Interviewer: What surface does the binder cover? The target is a thioredoxin-like fold domain-containing protein from Breznakiellaceae, possibly just one domain of it, and the binder is a 70-residue minibinder.

Target sequence: MHSIEIYGYGDQEICSGCEGHCGDCAPGAKKATRLLVSEFESLISKTDFSGDVRFYEATEENLRRNEDVRKILTMADLAPAIVLDGKLLFLGGFSPEGLVEEVKKRI

Starting binder: MTELIKKIARAVLEHARRGGNRGLRQVFYREVARAMDADGDAEDDEELLEQAEELLEIIIKAVENRQKQQ

Designer: It covers a helical stretch bearing target D68, K71, I72, M75 and A76, the adjoining loop with D77 and L78, and a strand from K87 to L91. Target H21 and R106 lie at the edges. The binder meets this surface with its first and third helices. Every structure and binding outcome here is computed rather than measured.

Interviewer: Does the variant with L13I and R66L weaken or strengthen the association?

Designer: It is predicted to weaken it. In the binder's first helix, I13 touches target L78 and L91 just as leucine does. In the third, L66 still lies against target L89 and F90 but cannot make arginine's hydrogen bond to the L89 backbone. Binder Q69 also leaves target R106, while binder K6 gains a salt bridge to target D77. The lost hydrogen bond may matter, but neither substitution is isolated.

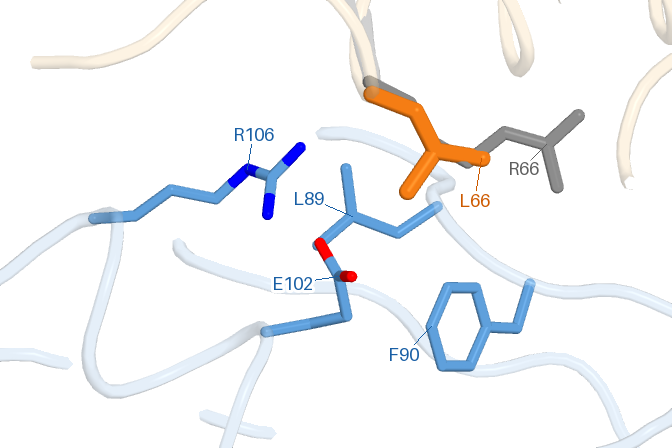
R66L beside target L89, F90, E102 and R106, with the old side chain gray, the new one orange and target residues blue. Dashes in these pictures mark polar contacts in a single prediction; the text goes by what most predictions agree on, which may be fewer bonds.

Interviewer: How would you rate R10L: helps, hurts or neutral?

Designer: It hurts predicted binding. Binder R10, in the first helix, only grazes target H21. The leucine instead meets target K71 and M75, with the binder in a different pose. A new hydrophobic side chain may encourage another, less favorable way of docking.

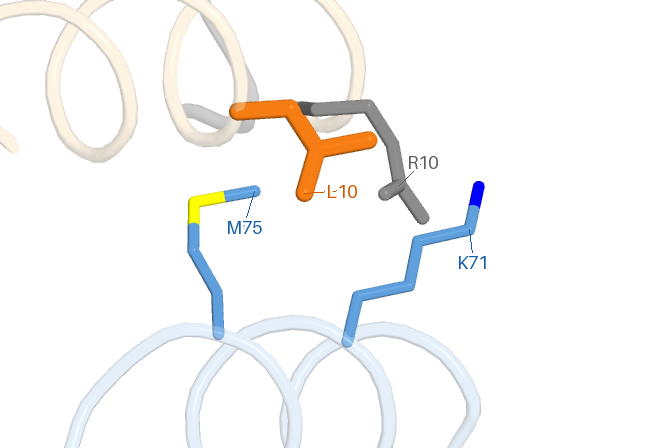
R10L with target K71 and M75, the old binder laid onto the new pose.

Interviewer: What is the net effect of L55S with K61A?

Designer: A large predicted loss, with no reliable placement of the binder. In its third helix, L55 rests on target I72 and M75, and K61 forms a salt bridge with target D68. Small, polar serine offers little hydrophobic surface and alanine has no charge, so either could be responsible.

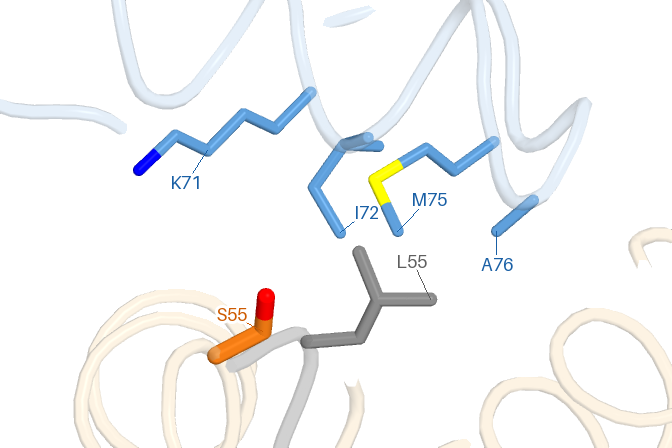
L55S with target K71, I72, M75 and A76, the variant laid onto the earlier design's pose.

Interviewer: What happens to affinity when R10L comes with R17A?

Designer: Predicted affinity falls sharply, and the pose becomes uncertain. Binder R17 lies against target H21 and hydrogen-bonds to its backbone, which alanine's side chain cannot do. Since R10L alone costs less, losing that polar contact probably adds to the damage.

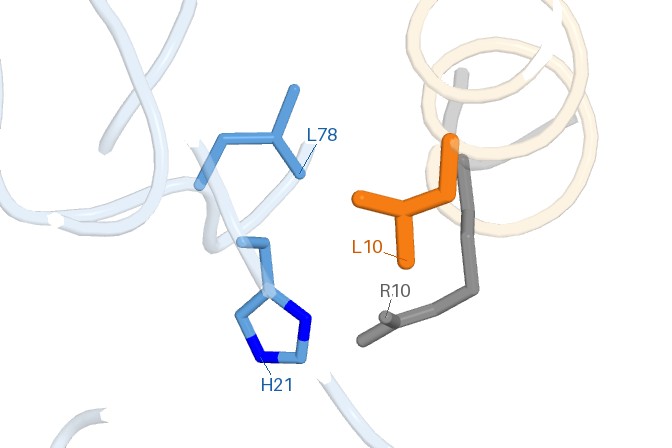
R10L with target H21 and L78, the variant laid onto the earlier design's pose.

Interviewer: Would A9F with E54R be a gain or a loss?

Designer: A large computed loss, again without a dependable pose. Binder A9 sits at the fringe of target A76 and L78, where a phenyl ring may not fit. Binder E54 forms a salt bridge with target K71, and arginine would put like charges together. Both explanations are plausible, and this variant cannot separate them.

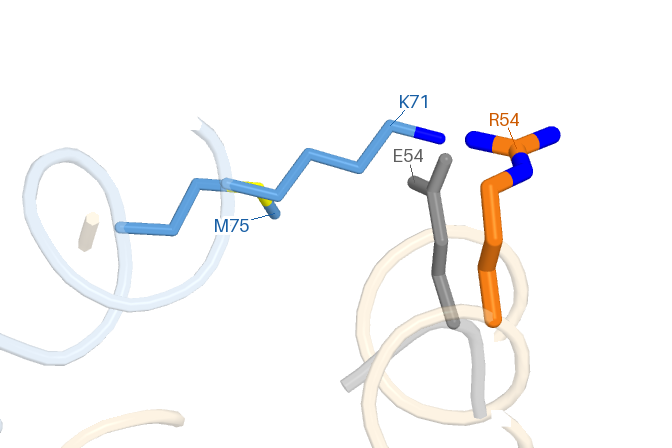
E54R with target K71 and M75, the variant laid onto the earlier design's pose.

Interviewer: What happens to binding if we go with A62V?

Designer: Very little, by prediction. Binder A62, in the third helix, touches target L88, and valine reaches L89 as well. Binder K6 also pairs with target D77, and binder R10 settles against target H21. There seems to be room here, but the extra contacts bring no clear benefit. The starting design remains the current lead.

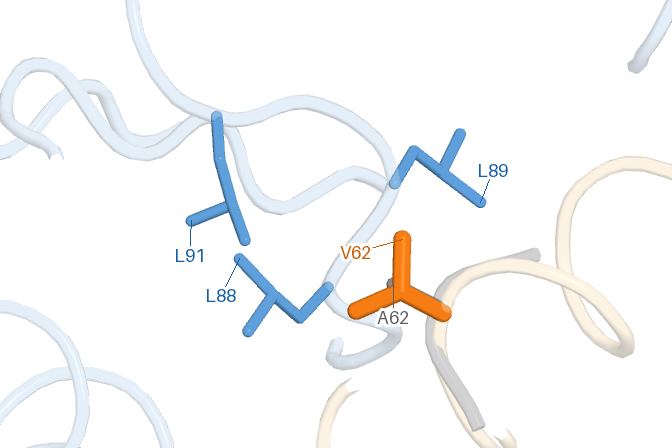
A62V with target L88, L89 and L91.

Interviewer: Do G19E and Q51R together weaken or strengthen the association?

Designer: They strengthen it in the prediction, and this variant becomes the current lead. Binder position 19 has no stable contact with the target as either residue. Binder R51 lies on target M75, as glutamine does, while binder E54 loses its contact and salt bridge with target K71. The contacts don't explain the gain. Glutamate may steady the first helix better than flexible glycine, but neither substitution can take the credit alone.

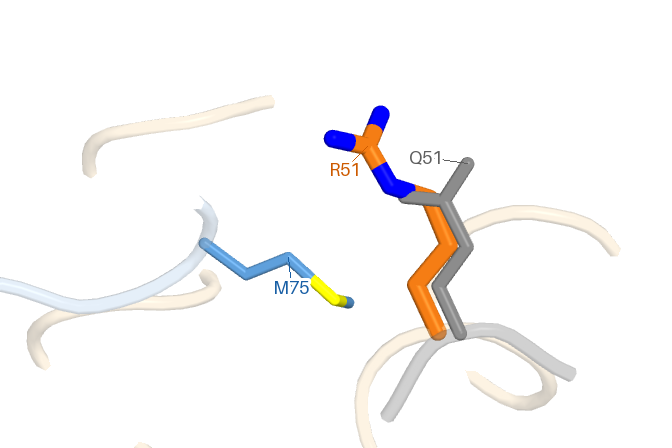
Q51R with target M75.

Interviewer: How do you rate A9V with L55Q?

Designer: The pair hurts modelled binding. Binder V9 makes fuller contact with target A76 and L78 than alanine does. Binder Q55 keeps leucine's partners, target I72 and M75, but puts a polar amide on a hydrophobic patch, and binder R51 comes off M75. That mismatch could be the cost, as could crowding by the valine.

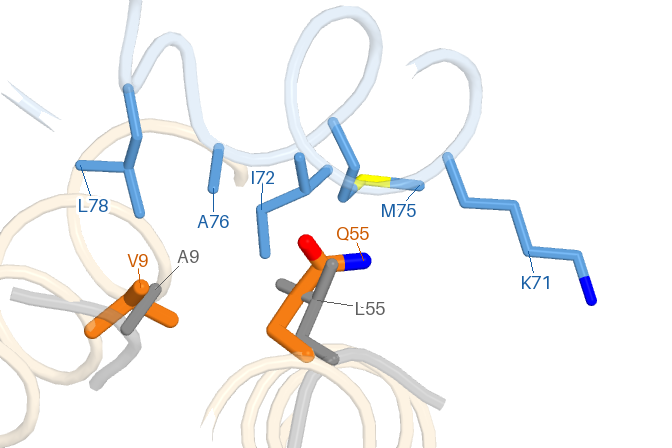
L55Q and A9V with target K71, I72, M75, A76 and L78.

Interviewer: What is the net effect of R17Q on the current lead?

Designer: A predicted gain, so it is carried forward. In the lead, binder R17 simply rests against the target's E19. Glutamine hydrogen-bonds to that residue's backbone and lies along target G20 and H21. A shorter side chain that can still donate a hydrogen bond appears to suit this loop.

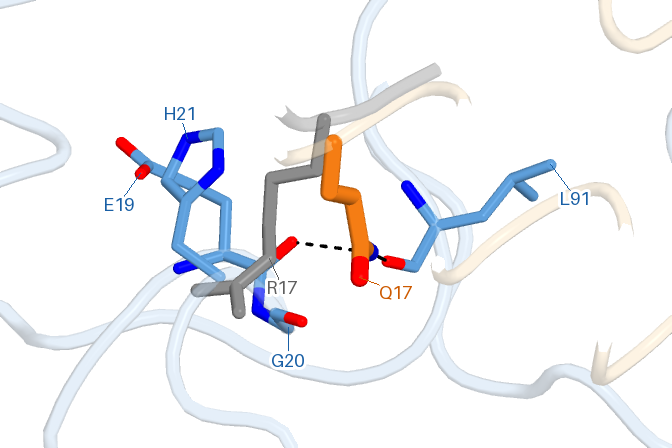
R17Q with target E19, G20, H21 and L91.

Interviewer: What happens to affinity with E46R?

Designer: Computed affinity holds steady, and the lead stays. Binder position 46 is in the third helix, but neither residue makes lasting contact with the target, which is probably why reversing the charge matters so little.

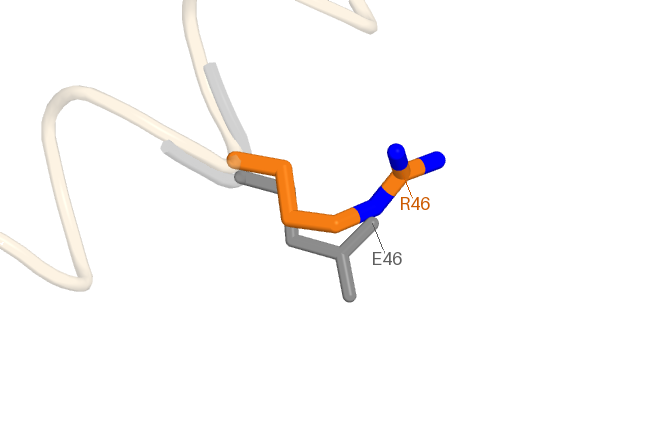
E46R, with no target residue close enough to be drawn.

Interviewer: Would L55V be a gain or a loss?

Designer: A predicted gain, and it joins the current lead. Binder L55 touches target K71, I72 and M75, whereas valine touches I72, M75 and A76. Binder A9 now rests on target A76 and L78, and binder E54 regains its salt bridge to target K71. I infer that a shorter side chain lets both helices seat more closely, provided it stays hydrophobic, unlike serine or glutamine.

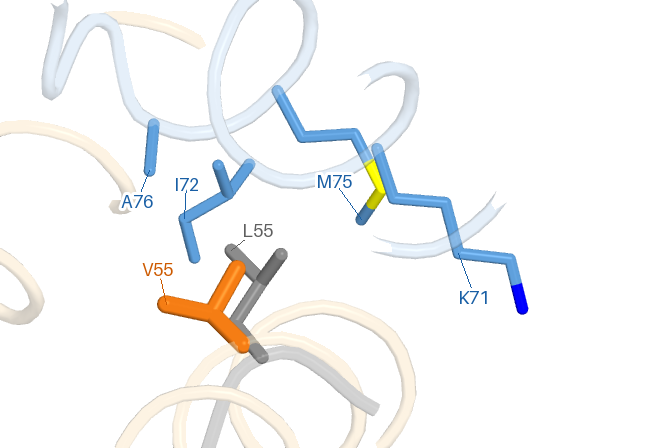
L55V with target K71, I72, M75 and A76.

Interviewer: And what happens if we go with A9V alone?

Designer: Predicted binding gets much weaker. Binder A9 touches target A76 and L78, but valine keeps only L78. Binder R10 loses a hydrogen bond to the target D77 backbone, binder L13 leaves target L91, and the salt bridge from binder E54 to target K71 breaks. New contacts from binder K6 to target D77 and binder R66 to target R106 don't compensate. The extra bulk probably wedges the first helix away, which would also fit the earlier losses involving valine and phenylalanine here.

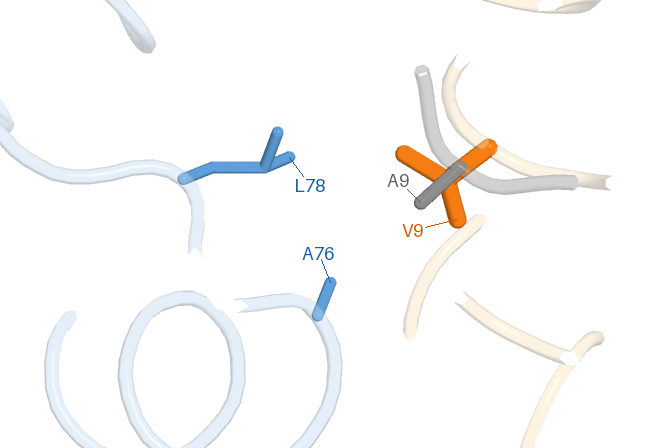
A9V with target A76 and L78.

Interviewer: Does I5V weaken or strengthen the association?

Designer: Neither, according to the prediction. Both side chains only brush target M75 from the binder's first helix, so removing one carbon presumably sacrifices little.

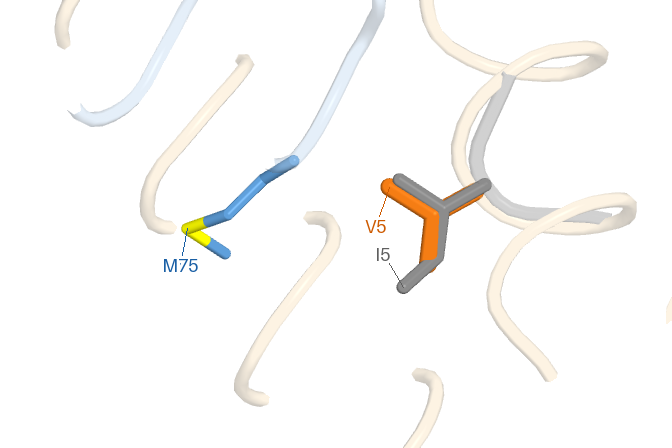
I5V with target M75.

Interviewer: How would you rate E54N with R66Q?

Designer: They hurt predicted binding badly, leaving no trustworthy pose. Binder E54 pairs with target K71 and touches M75. Binder R66 lies across target L89 and F90 and hydrogen-bonds to the L89 backbone. Both replacements are shorter and uncharged, so two parts of the interface may loosen at once, though I cannot divide the blame.

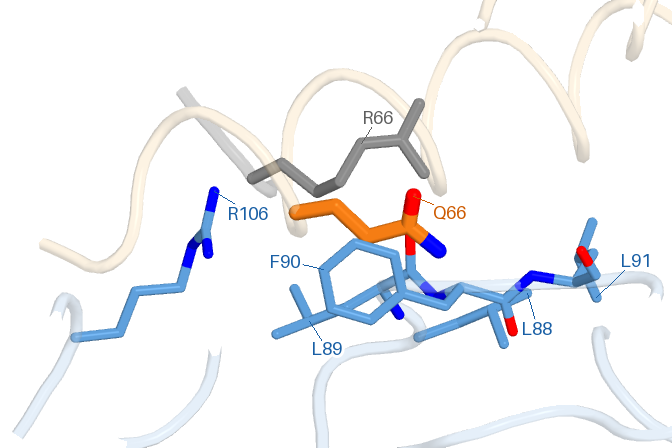
R66Q with target L88, L89, F90, L91 and R106, the variant laid onto the earlier design's pose.

Interviewer: What is the net effect of E54M?

Designer: No net effect is predicted, so the lead keeps glutamate. Binder M54 gives up the salt bridge but lies against both target K71 and M75. Hydrophobic contact with lysine's carbon chain may make up the difference, which suggests the charge itself is dispensable.

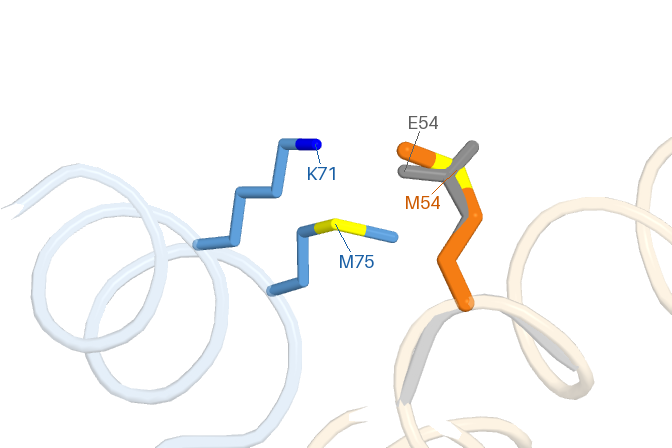
E54M with target K71 and M75.

Interviewer: What happens to affinity when A62Q and R66E are introduced?

Designer: Modelled affinity stays about level, and neither is kept. Binder E66 loses target L89, keeping F90 and its own backbone hydrogen bond to R106. Binder Q62, however, spreads across target L88 to L91 and takes over the hydrogen bond to the L89 backbone. Binder Q17 gains one to the target L91 backbone, while binder E54, V55 and Q69 lose touch with target M75, I72 and R106, respectively. It looks like an even trade, with position 62 covering for 66.

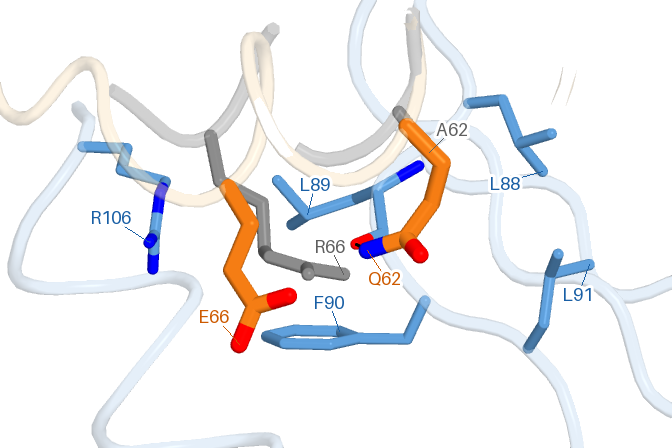
A62Q and R66E with target L88, L89, F90, L91 and R106.

Interviewer: Which design comes out best overall?

Designer: The one carrying R17Q, G19E, Q51R and L55V. It is predicted to bind far better than the start, with a confidently modelled interface.

Final binder: MTELIKKIARAVLEHAQREGNRGLRQVFYREVARAMDADGDAEDDEELLERAEEVLEIIIKAVENRQKQQ

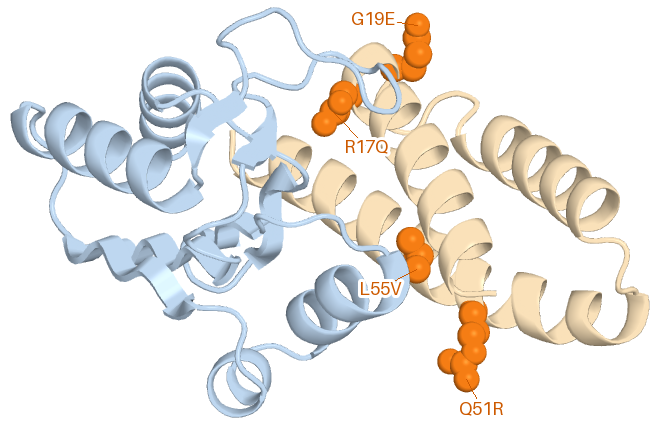
The whole final complex, with the target pale blue, the binder pale orange and side chains that differ from the start as orange spheres.

Interviewer: So what does this target want from a binder?

Designer: The predictions favor a close hydrophobic fit around target I72, M75, A76 and L78. That means compact valine at binder 55 and small alanine at 9, supported by L13, I58 and I59. Binder 54, beside target K71, can be glutamate or methionine, and binder K61 pairs with target D68.

Along the target strand, they favor hydrogen bonds to the backbone, from binder N65 to L88 and from binder R66 to L89, although glutamine at 62 may supply the latter. Near the target's H21 loop they favor glutamine at binder 17, though its contacts there don't persist in the final model. Binder E19 and R51 are supported only as a pair.

They argue against extra bulk at binder 9 and leucine at 10. More tentatively, since these appear only in combinations, they disfavor polar residues at 55, arginine at 54, and removing the hydrogen bond to target L89 without replacing it.